# Fitting a nanobody to a glycine radical domain-containing protein

A methionine sits on a helix in this binding site, its flexible, sulfur-bearing side chain met by aromatic rings of the starting nanobody. It belongs to the target, a glycine radical domain-containing protein from Eubacteriales, shown here in what may be just one domain. All structures and verdicts below come from computation, with no affinity measured.

Target: MDKTLESFLHPHRKPNLKVRLKGFDEEFEFRQLSANEGIEVAKDSASKDLPGSLPLVPTMAAAMVKPNLRSKELQDALSEKCGHKIMEPYDALIELITDSELAELMKAYSDFVNANADFMDGVKEAKNA

Starting nanobody: QVQLQESGGGLVQAGGSLRLSCAAAGRTDSIFAMGWFRQAPGKEREFVGTMFRSIDWLYYADSVKGRFIISRDNAKNTVYLQMNSLKPEDTAVYYCAAIILNKELSKFLPYWGQGTQVTVSS

In silico complex, binder last:
Amino acid sequence: MDKTLESFLHPHRKPNLKVRLKGFDEEFEFRQLSANEGIEVAKDSASKDLPGSLPLVPTMAAAMVKPNLRSKELQDALSEKCGHKIMEPYDALIELITDSELAELMKAYSDFVNANADFMDGVKEAKNA
Amino acid sequence: QVQLQESGGGLVQAGGSLRLSCAAAGRTDSIFAMGWFRQAPGKEREFVGTMFRSIDWLYYADSVKGRFIISRDNAKNTVYLQMNSLKPEDTAVYYCAAIILNKELSKFLPYWGQGTQVTVSS
């Protein structure tokens, strides 16, 4: 195998994000999205007309590898629990967790994809002013 | 079920600062996030920033990062928008929104205040 080809086929990536929520026995896990996946999520977010910062939620749902939000077993269980059909990762995520848990995941995921501590430093300076 | 009242708008010169307030009343324990939006004449309503109820996290639009700061006073159920280094393009009606998650609909439902005018002169 060409050594240059091997290098491009096996990039070095940061590890998946793992988040422990108190209501669950296992960690939530997120991966990086591919460029194609990012394009598809942007279309999905636009079609949902989500207010403000909430376009992050469809992105999180697409990036989640544990639990598997595309699992038919998971979606069917959630559909039965809530009384309407769950067929998309976004809807599954919304039903699976509490609103406070969603906010915790949003913060952790935002840090994972942005890697920019200046956002939090700006918040601390405002509180002290 | 949630009532919002903004205050603190006005006229300010470029480079100046202004602090907006948004007092929430009613069923405030159901709020997922509170946020600020703005609308300039002839333009669509634009996201400014969001504060989440249950965690200490703030999220801002790129156009205001580093200049605008959201804070809260839980005792008064009030969220603030400190606007620094103001520019003429920040001129808009600023709206407070309370965002409630309705799980039955899988929708985030905004409740809006009346808005407060901010005018930045050059």
């Amino acid at each position: 195998m060409d050594k240059t080809l091997e290098s491009f086929l096996h990039p070095h990536r940061k590890p998946n994000l793992k988040v422990r929520l108190k209501g669950f026995d296992e960690e939530f896990e997120f991966r990086q999205l591919s460029a194609n996946e990012g394009i598809e999520v942007a279309k999905d977010s636009a079609s949902k007309d989500l207010p403000g910062s909430l376009p992050l939620v469809p992105t999180m749902a697409a990036a989640m590898v544990k639990p598997n939000l595309r699992s038919k077993e998971l979606q069917d269980a959630l559909s039965e629990k809530c009384g309407h059909k769950i067929m998309e990762p976004y809807d599954a995520l919304i039903e699976l967790i509490t609103d406070s848990e969603l906010a915790e995941l949003m913060k952790a995921y935002s840090d994972f994809v942005n890697a920019n501590a200046d956002f939090m430093d700006g918040v601390k300076e405002a509180k002290n002013a | 079920q949630v009532q919002l009242q903004e205050s603190g708008g006005g006229l300010v010169q470029a480079g100046g600062s202004l602090r907006l307030s948004c007092a929430a009343a009613g069923r405030t324990d159901s709020i997922f996030a509170m946020g600020w939006f703005r609308q300039a004449p002839g333009k669509e309503r634009e996201f400014v920033g969001t504060m989440f109820r249950s965690i200490d996290w703030l999220y801002y639009a790129d156009s205001v990062k580093g200049r605008f700061i959201i804070s809260r006073d839980n005792a008064k159920n009030t969220v603030y928008l400190q606007m620094n280094s103001l520019k003429p393009e920040d001129t808009a009606v600023y709206y407070c929104a309370a965002i409630i998650l309705n799980k039955e609909l899988s929708k985030f439902l905004p409740y809006w205040g009346q808005g407060t005018q901010v005018t930045v002169s050059s």

Numbering runs sequentially along each chain, rather than by an antibody scheme. The methionine is target M106. Every edit was to the nanobody, and each trial was built on and compared with the incumbent, the best design up to then.

## Trial 1: I55R, W57F, Y59Q

In CDR2, I55 touched target A103, E104 and K107, W57 lay against target M106, K107 and S110, and Y59 met target S53. Changing them together was expected to hurt. The variant had no reliable pose, so new contacts could not be read. Losing nonpolar surface along the loop is one possible cause.

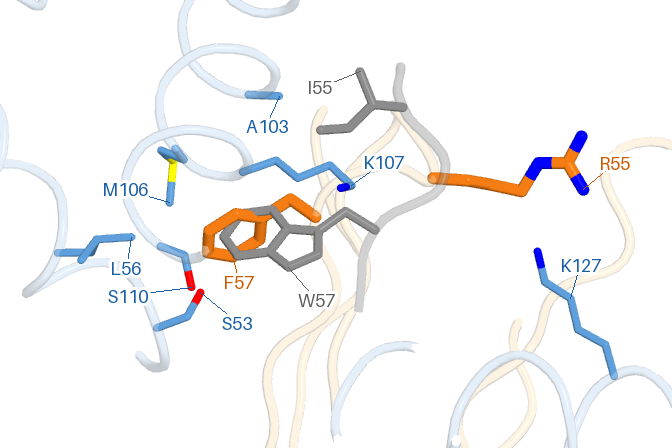
W57F and I55R overlaid on the incumbent's pose near target A103, M106 and K107, with old side chains gray, new ones orange and target residues blue. Dashes in these pictures mark polar contacts in a single prediction; only those that persist from model to model count as bonds in the text.

## Trial 2: W57Y, L101I

W57 covered the helix around target M106, while L101 in CDR3 touched target I94. Though conservative, the pair was expected to hurt. Its placement was uncertain. Tyrosine, like phenylalanine, may cover less helix than tryptophan, but the newly branched shape at 101 could also matter.

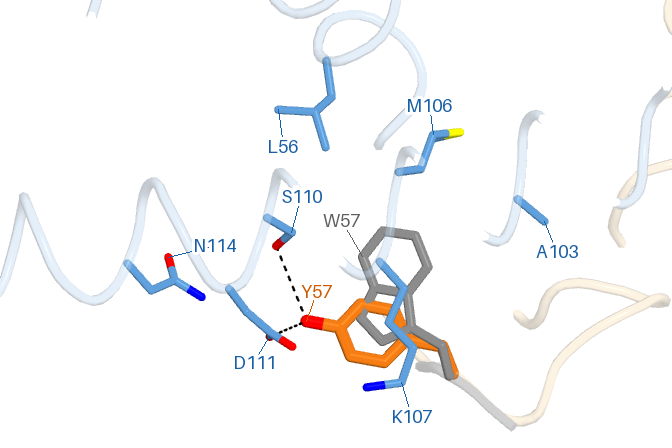
W57Y beside target M106, K107 and S110.

## Trial 3: F32G, L58R

F32 in CDR1 nestled among target L54, D99, L102, A103 and M106; L58 in CDR2 had no lasting contact. These edits were expected to hurt badly. No dependable pose emerged. Glycine would leave the ring's space empty and loosen the backbone, making it the likelier culprit.

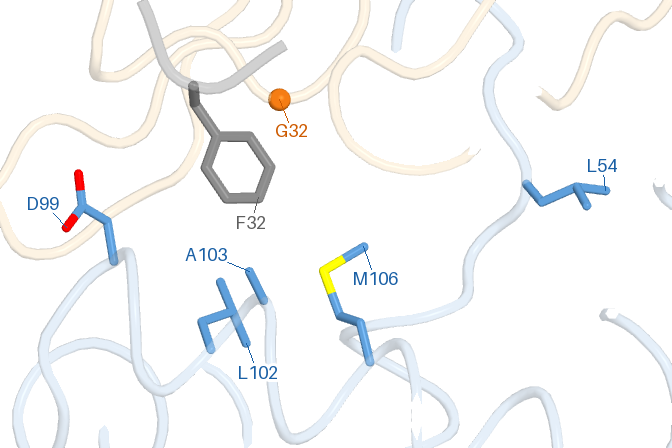
F32G among target L54, D99, L102, A103 and M106.

## Trial 4: L58A, K103R

L58 made no regular contact. K103 in CDR3 leaned on target I94 and hydrogen-bonded to the backbone of target I97. The pair was expected to help greatly, and both edits entered the incumbent.

A58 stayed clear of the interface. R103 hydrogen-bonded to the backbones of target I94 and I97, touched target I94 and T98, and formed a salt bridge with target D99. Arginine's broad guanidinium group can engage carbonyls and a carboxylate at once, which plausibly explains the gain, although L58A may have contributed.

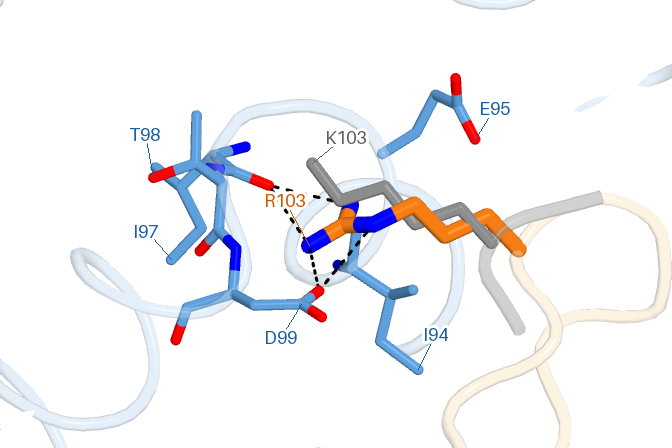
K103R beside target I94, I97, T98 and D99.

## Trial 5: D29S, N102D

Neither D29 in CDR1 nor N102 in CDR3 consistently touched the target. Replacing them was expected to help, and both edits were carried forward.

The new residues made no steady contacts either. Elsewhere, the nanobody's F32, F52 and I99 picked up target L50, while its I99 and F108 lost target L54, and I55 lost target E104. These shifts do not clearly explain the improvement.

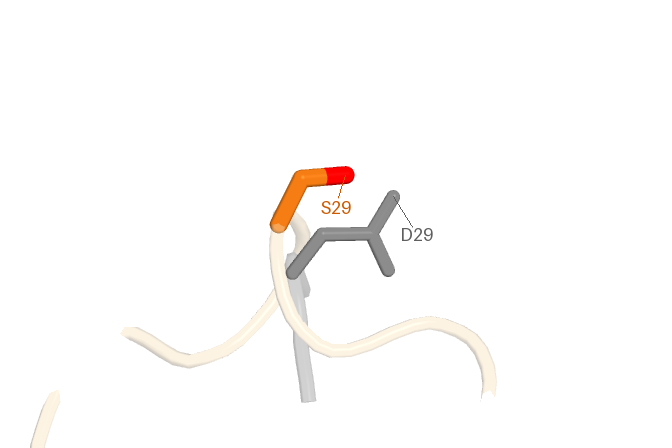
D29S, with no target residue close enough to draw.

## Trial 6: S54H, R103K

S54 in CDR2 rested on target S100, and R103 linked the target's backbone to its D99. This combination was expected to hurt severely.

H54 touched target D99 and S100. K103 kept the hydrogen bond to target I97 but lost the one to I94, along with the salt bridge. That mirrors trial 4 and supports a preference for arginine, though histidine may also have crowded the spot.

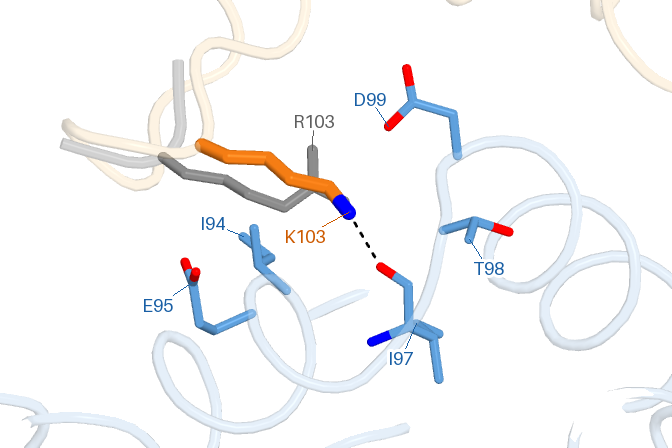
R103K near target I94, I97 and D99.

## Trial 7: S106Y, L109I, P110L

In CDR3, S106 touched target Y90 and hydrogen-bonded to target D91, while L109 and P110 had no stable contacts. The set was expected to help, and all three edits joined the incumbent.

Y106 hydrogen-bonded to target H84 and E95 and lay against those residues and target I86, D91 and I94. A ring tipped with a hydroxyl suits such a mixed nonpolar and polar patch. L110 reached target P51, while I109 remained uninvolved. The pose also shifted, giving the nanobody's T50 a hydrogen bond to target S53, so the credit cannot be divided.

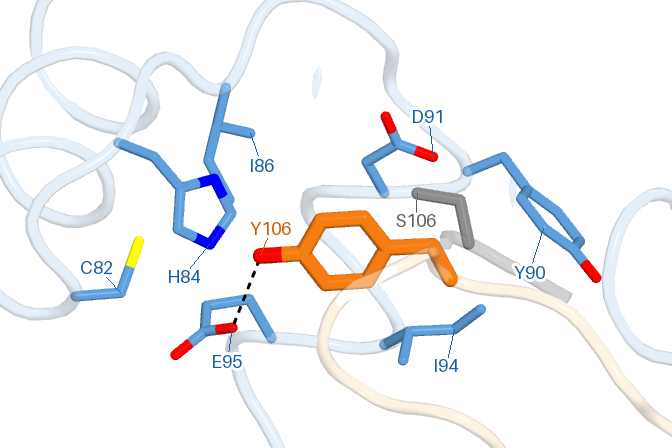
S106Y among target H84, I86, D91, I94 and E95.

## Trial 8: F32M, Y106L

F32 now touched target D99, L102, A103 and M106, and Y106 spanned the patch around target H84 and E95. Replacing both rings was expected to hurt considerably. M32 retained only target L102, and the nanobody's L106 only target D91, with no hydrogen bonds. Hydrophobicity alone apparently could not substitute for the rings' shape and the hydroxyl.

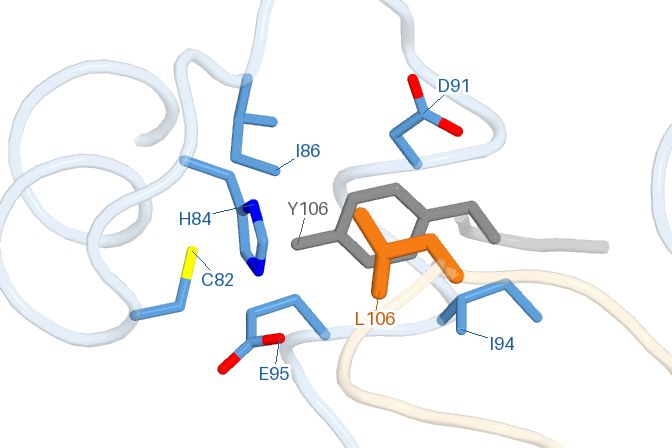
Y106L near target H84, D91 and E95.

## Trial 9: W57V, F108Y

W57 lay across target M106, K107 and S110, while F108 in CDR3 met target L50, L54 and V57. A large penalty followed: these edits were expected to hurt badly. The pose was unresolved. Valine offers little of tryptophan's surface, and a hydroxyl may sit poorly among aliphatic side chains.

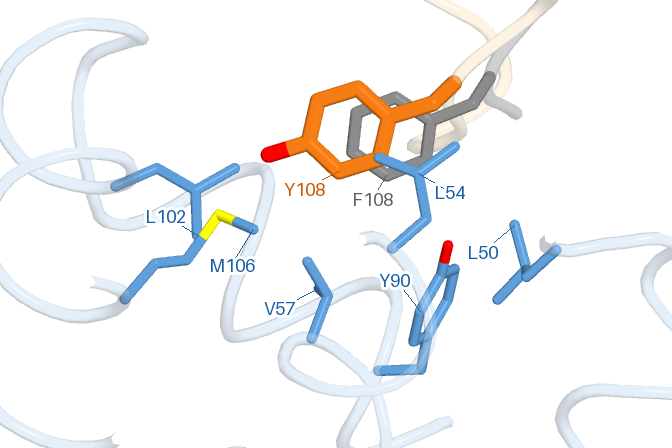
F108Y overlaid on the incumbent's pose near target L50, L54 and V57.

## Trial 10: F32Y, Y106T

F32 sat against the helix carrying target M106, and Y106 hydrogen-bonded to target H84 and E95. The changes were expected to hurt greatly.

Y32 gained a hydrogen bond to the backbone of target A103 but lost target M106. T106 kept both hydrogen bonds, yet no longer packed against target H84 or I86. Polar contacts, it seems, did not compensate for lost packing.

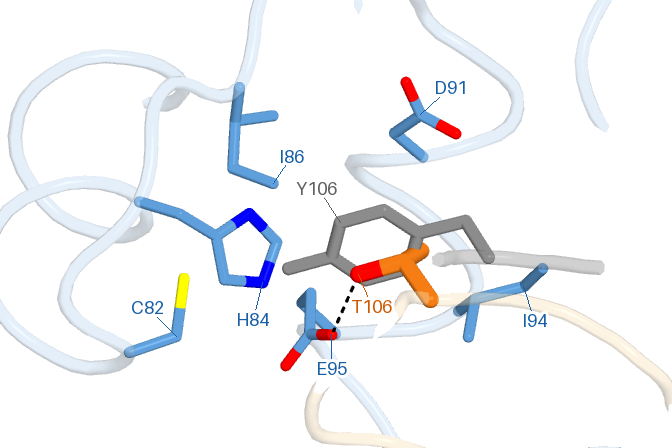
Y106T beside target H84, D91, I94 and E95.

## Trial 11: Y106S, L110Y

Y106 covered the patch by target H84, and L110 touched target P51. This pairing was expected to hurt. S106 only grazed target H84, Y90, D91 and I94, while Y110 reached target L54 as well as P51. That added packing may have cushioned the loss of the ring at 106.

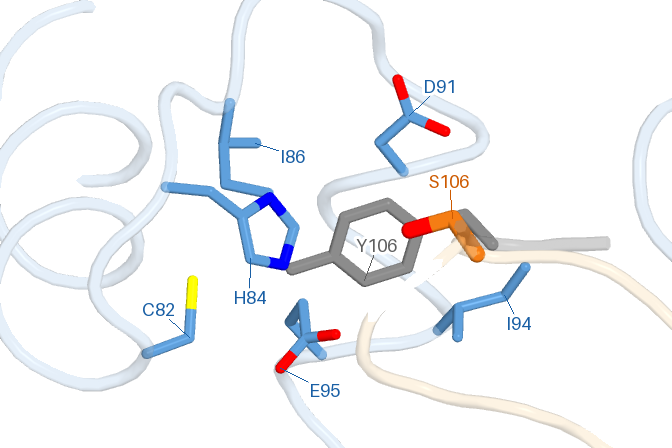
Y106S near target H84, D91 and I94.

## Trial 12: Y59W, Y106G

Y59 contacted target S53, L56 and S110, while Y106 reached target H84 and E95. Together the edits were expected to hurt substantially.

The pose moved. W59 met target G52 and S53 but not L56 or S110, and G106 merely brushed target Y90, D91 and I94. The bulkier ring may have displaced the nanobody while glycine left a patch uncovered.

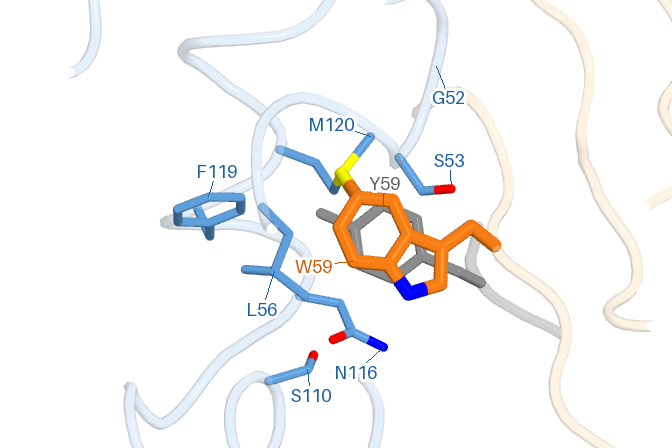
Y59W near target G52, S53, L56 and S110.

## Trial 13: F32Y, Y59H, L101D

F32 packed beside target L102 and M106, Y59 beside target S53, L56 and S110, and L101 against target I94. The trio was expected to hurt severely. No trustworthy pose was found. Each edit added polarity, and aspartate in particular would be a poor partner for isoleucine.

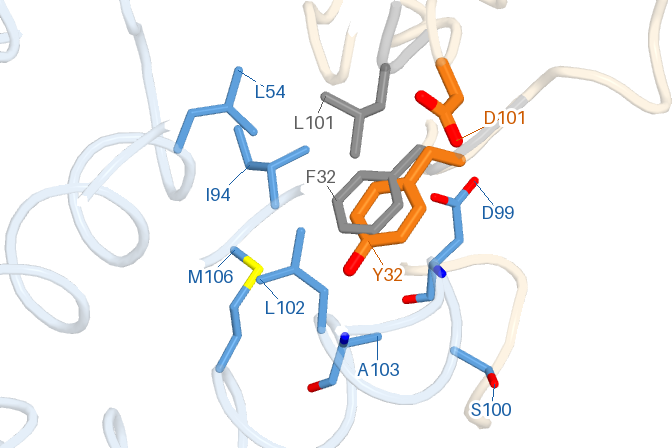
F32Y and L101D overlaid on the incumbent's pose near target I94, L102 and M106.

## Trial 14: F32I, I55G, L101S

F32 and I55 both touched target A103, and L101 touched target I94. Shrinking all three was expected to hurt badly. The model could not place the variant with confidence, perhaps because each loop gave up nonpolar surface.

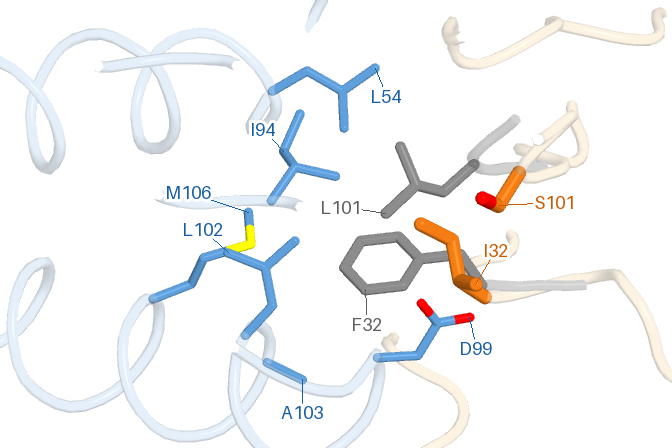
F32I and L101S overlaid on the incumbent's pose near target I94, A103 and M106.

## Trial 15: F32L, F52L

F32 and CDR2's F52 both pressed on target M106. The double leucine swap was expected to hurt greatly. L52 still reached target M106 and added A103, but L32 kept only target D99. The lost packing points toward position 32, although neither edit was tested alone.

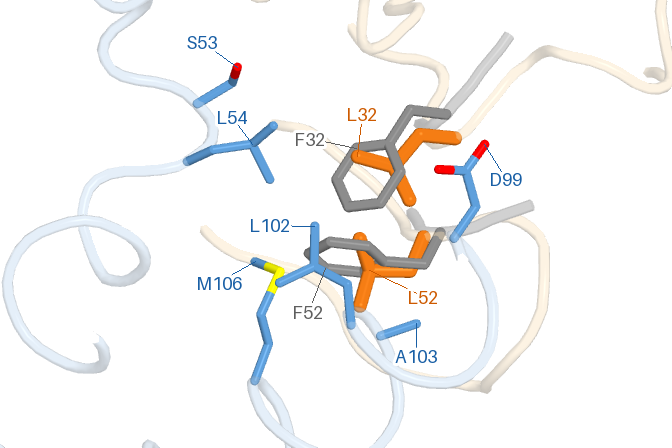
F32L and F52L near target D99, A103 and M106.

## Trial 16: T50I, S54R, L101Y

T50 in CDR2 hydrogen-bonded to target S53, S54 touched target S100, and L101 touched target I94. These substitutions were expected to hurt considerably.

I50 lost contact, Y101 stayed on target I94, and R54 formed a salt bridge with target D99. The pose shifted, and R103 lost its hydrogen bond to target I94. As with histidine, a bigger residue at 54 may have intruded where R103 already bound.

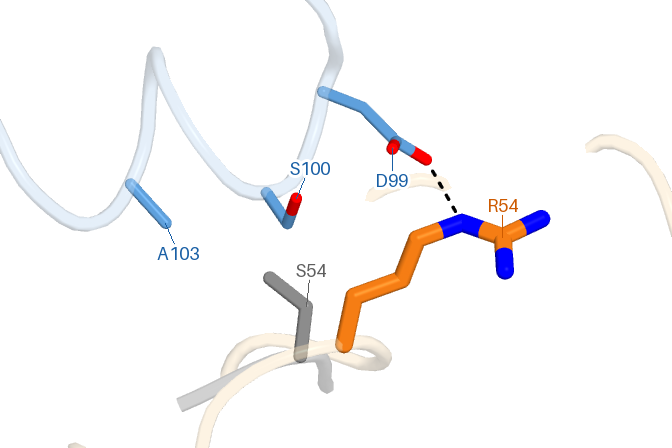
S54R beside target D99, S100 and A103.

## Trial 17: I55L, R103N

I55 lay on target A103, E104 and K107, and R103 held the target's backbone and D99. The pair was expected to hurt severely. No convincing pose resulted. Short, neutral asparagine cannot reproduce arginine's reach or salt bridge, though leucine's different branching could also have mattered.

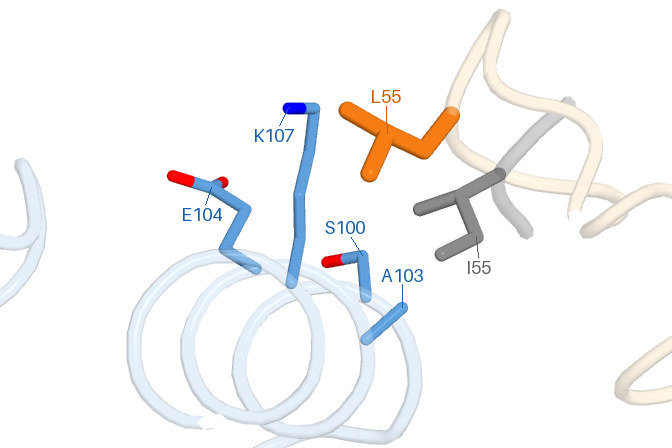
I55L near target A103, E104 and K107.

## What this target wants

The best design came from trial 7 and carried D29S, L58A, N102D, K103R, S106Y, L109I and P110L. Together they were expected to help greatly relative to the start, and the predicted interface was confident.

Final nanobody: QVQLQESGGGLVQAGGSLRLSCAAAGRTSSIFAMGWFRQAPGKEREFVGTMFRSIDWAYYADSVKGRFIISRDNAKNTVYLQMNSLKPEDTAVYYCAAIILDRELYKFILYWGQGTQVTVSS

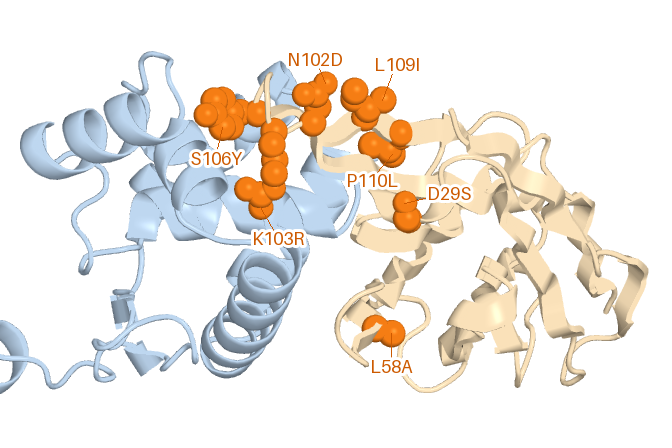
The final complex, with the target pale blue, the nanobody pale orange and changed side chains as orange spheres.

The predictions favor aromatic cover for the helix around target M106, supplied by the nanobody's F32, F52 and W57, with I55 alongside. In CDR3, they favor arginine at 103 for target D99 and the nearby backbone, and tyrosine at 106 for the patch around target H84 and E95. Nonpolar L101, F108 and L110 meet target I94, L54 and P51 respectively, while T50 and Y59 meet target S53.

Variants that replaced F32, W57, R103 or Y106, enlarged S54, or made position 101 polar all fared worse. Edits always came in groups, so these preferences remain inferences. Still, the predictions favor keeping close packing, and warn against trading it for an extra hydrogen bond or salt bridge.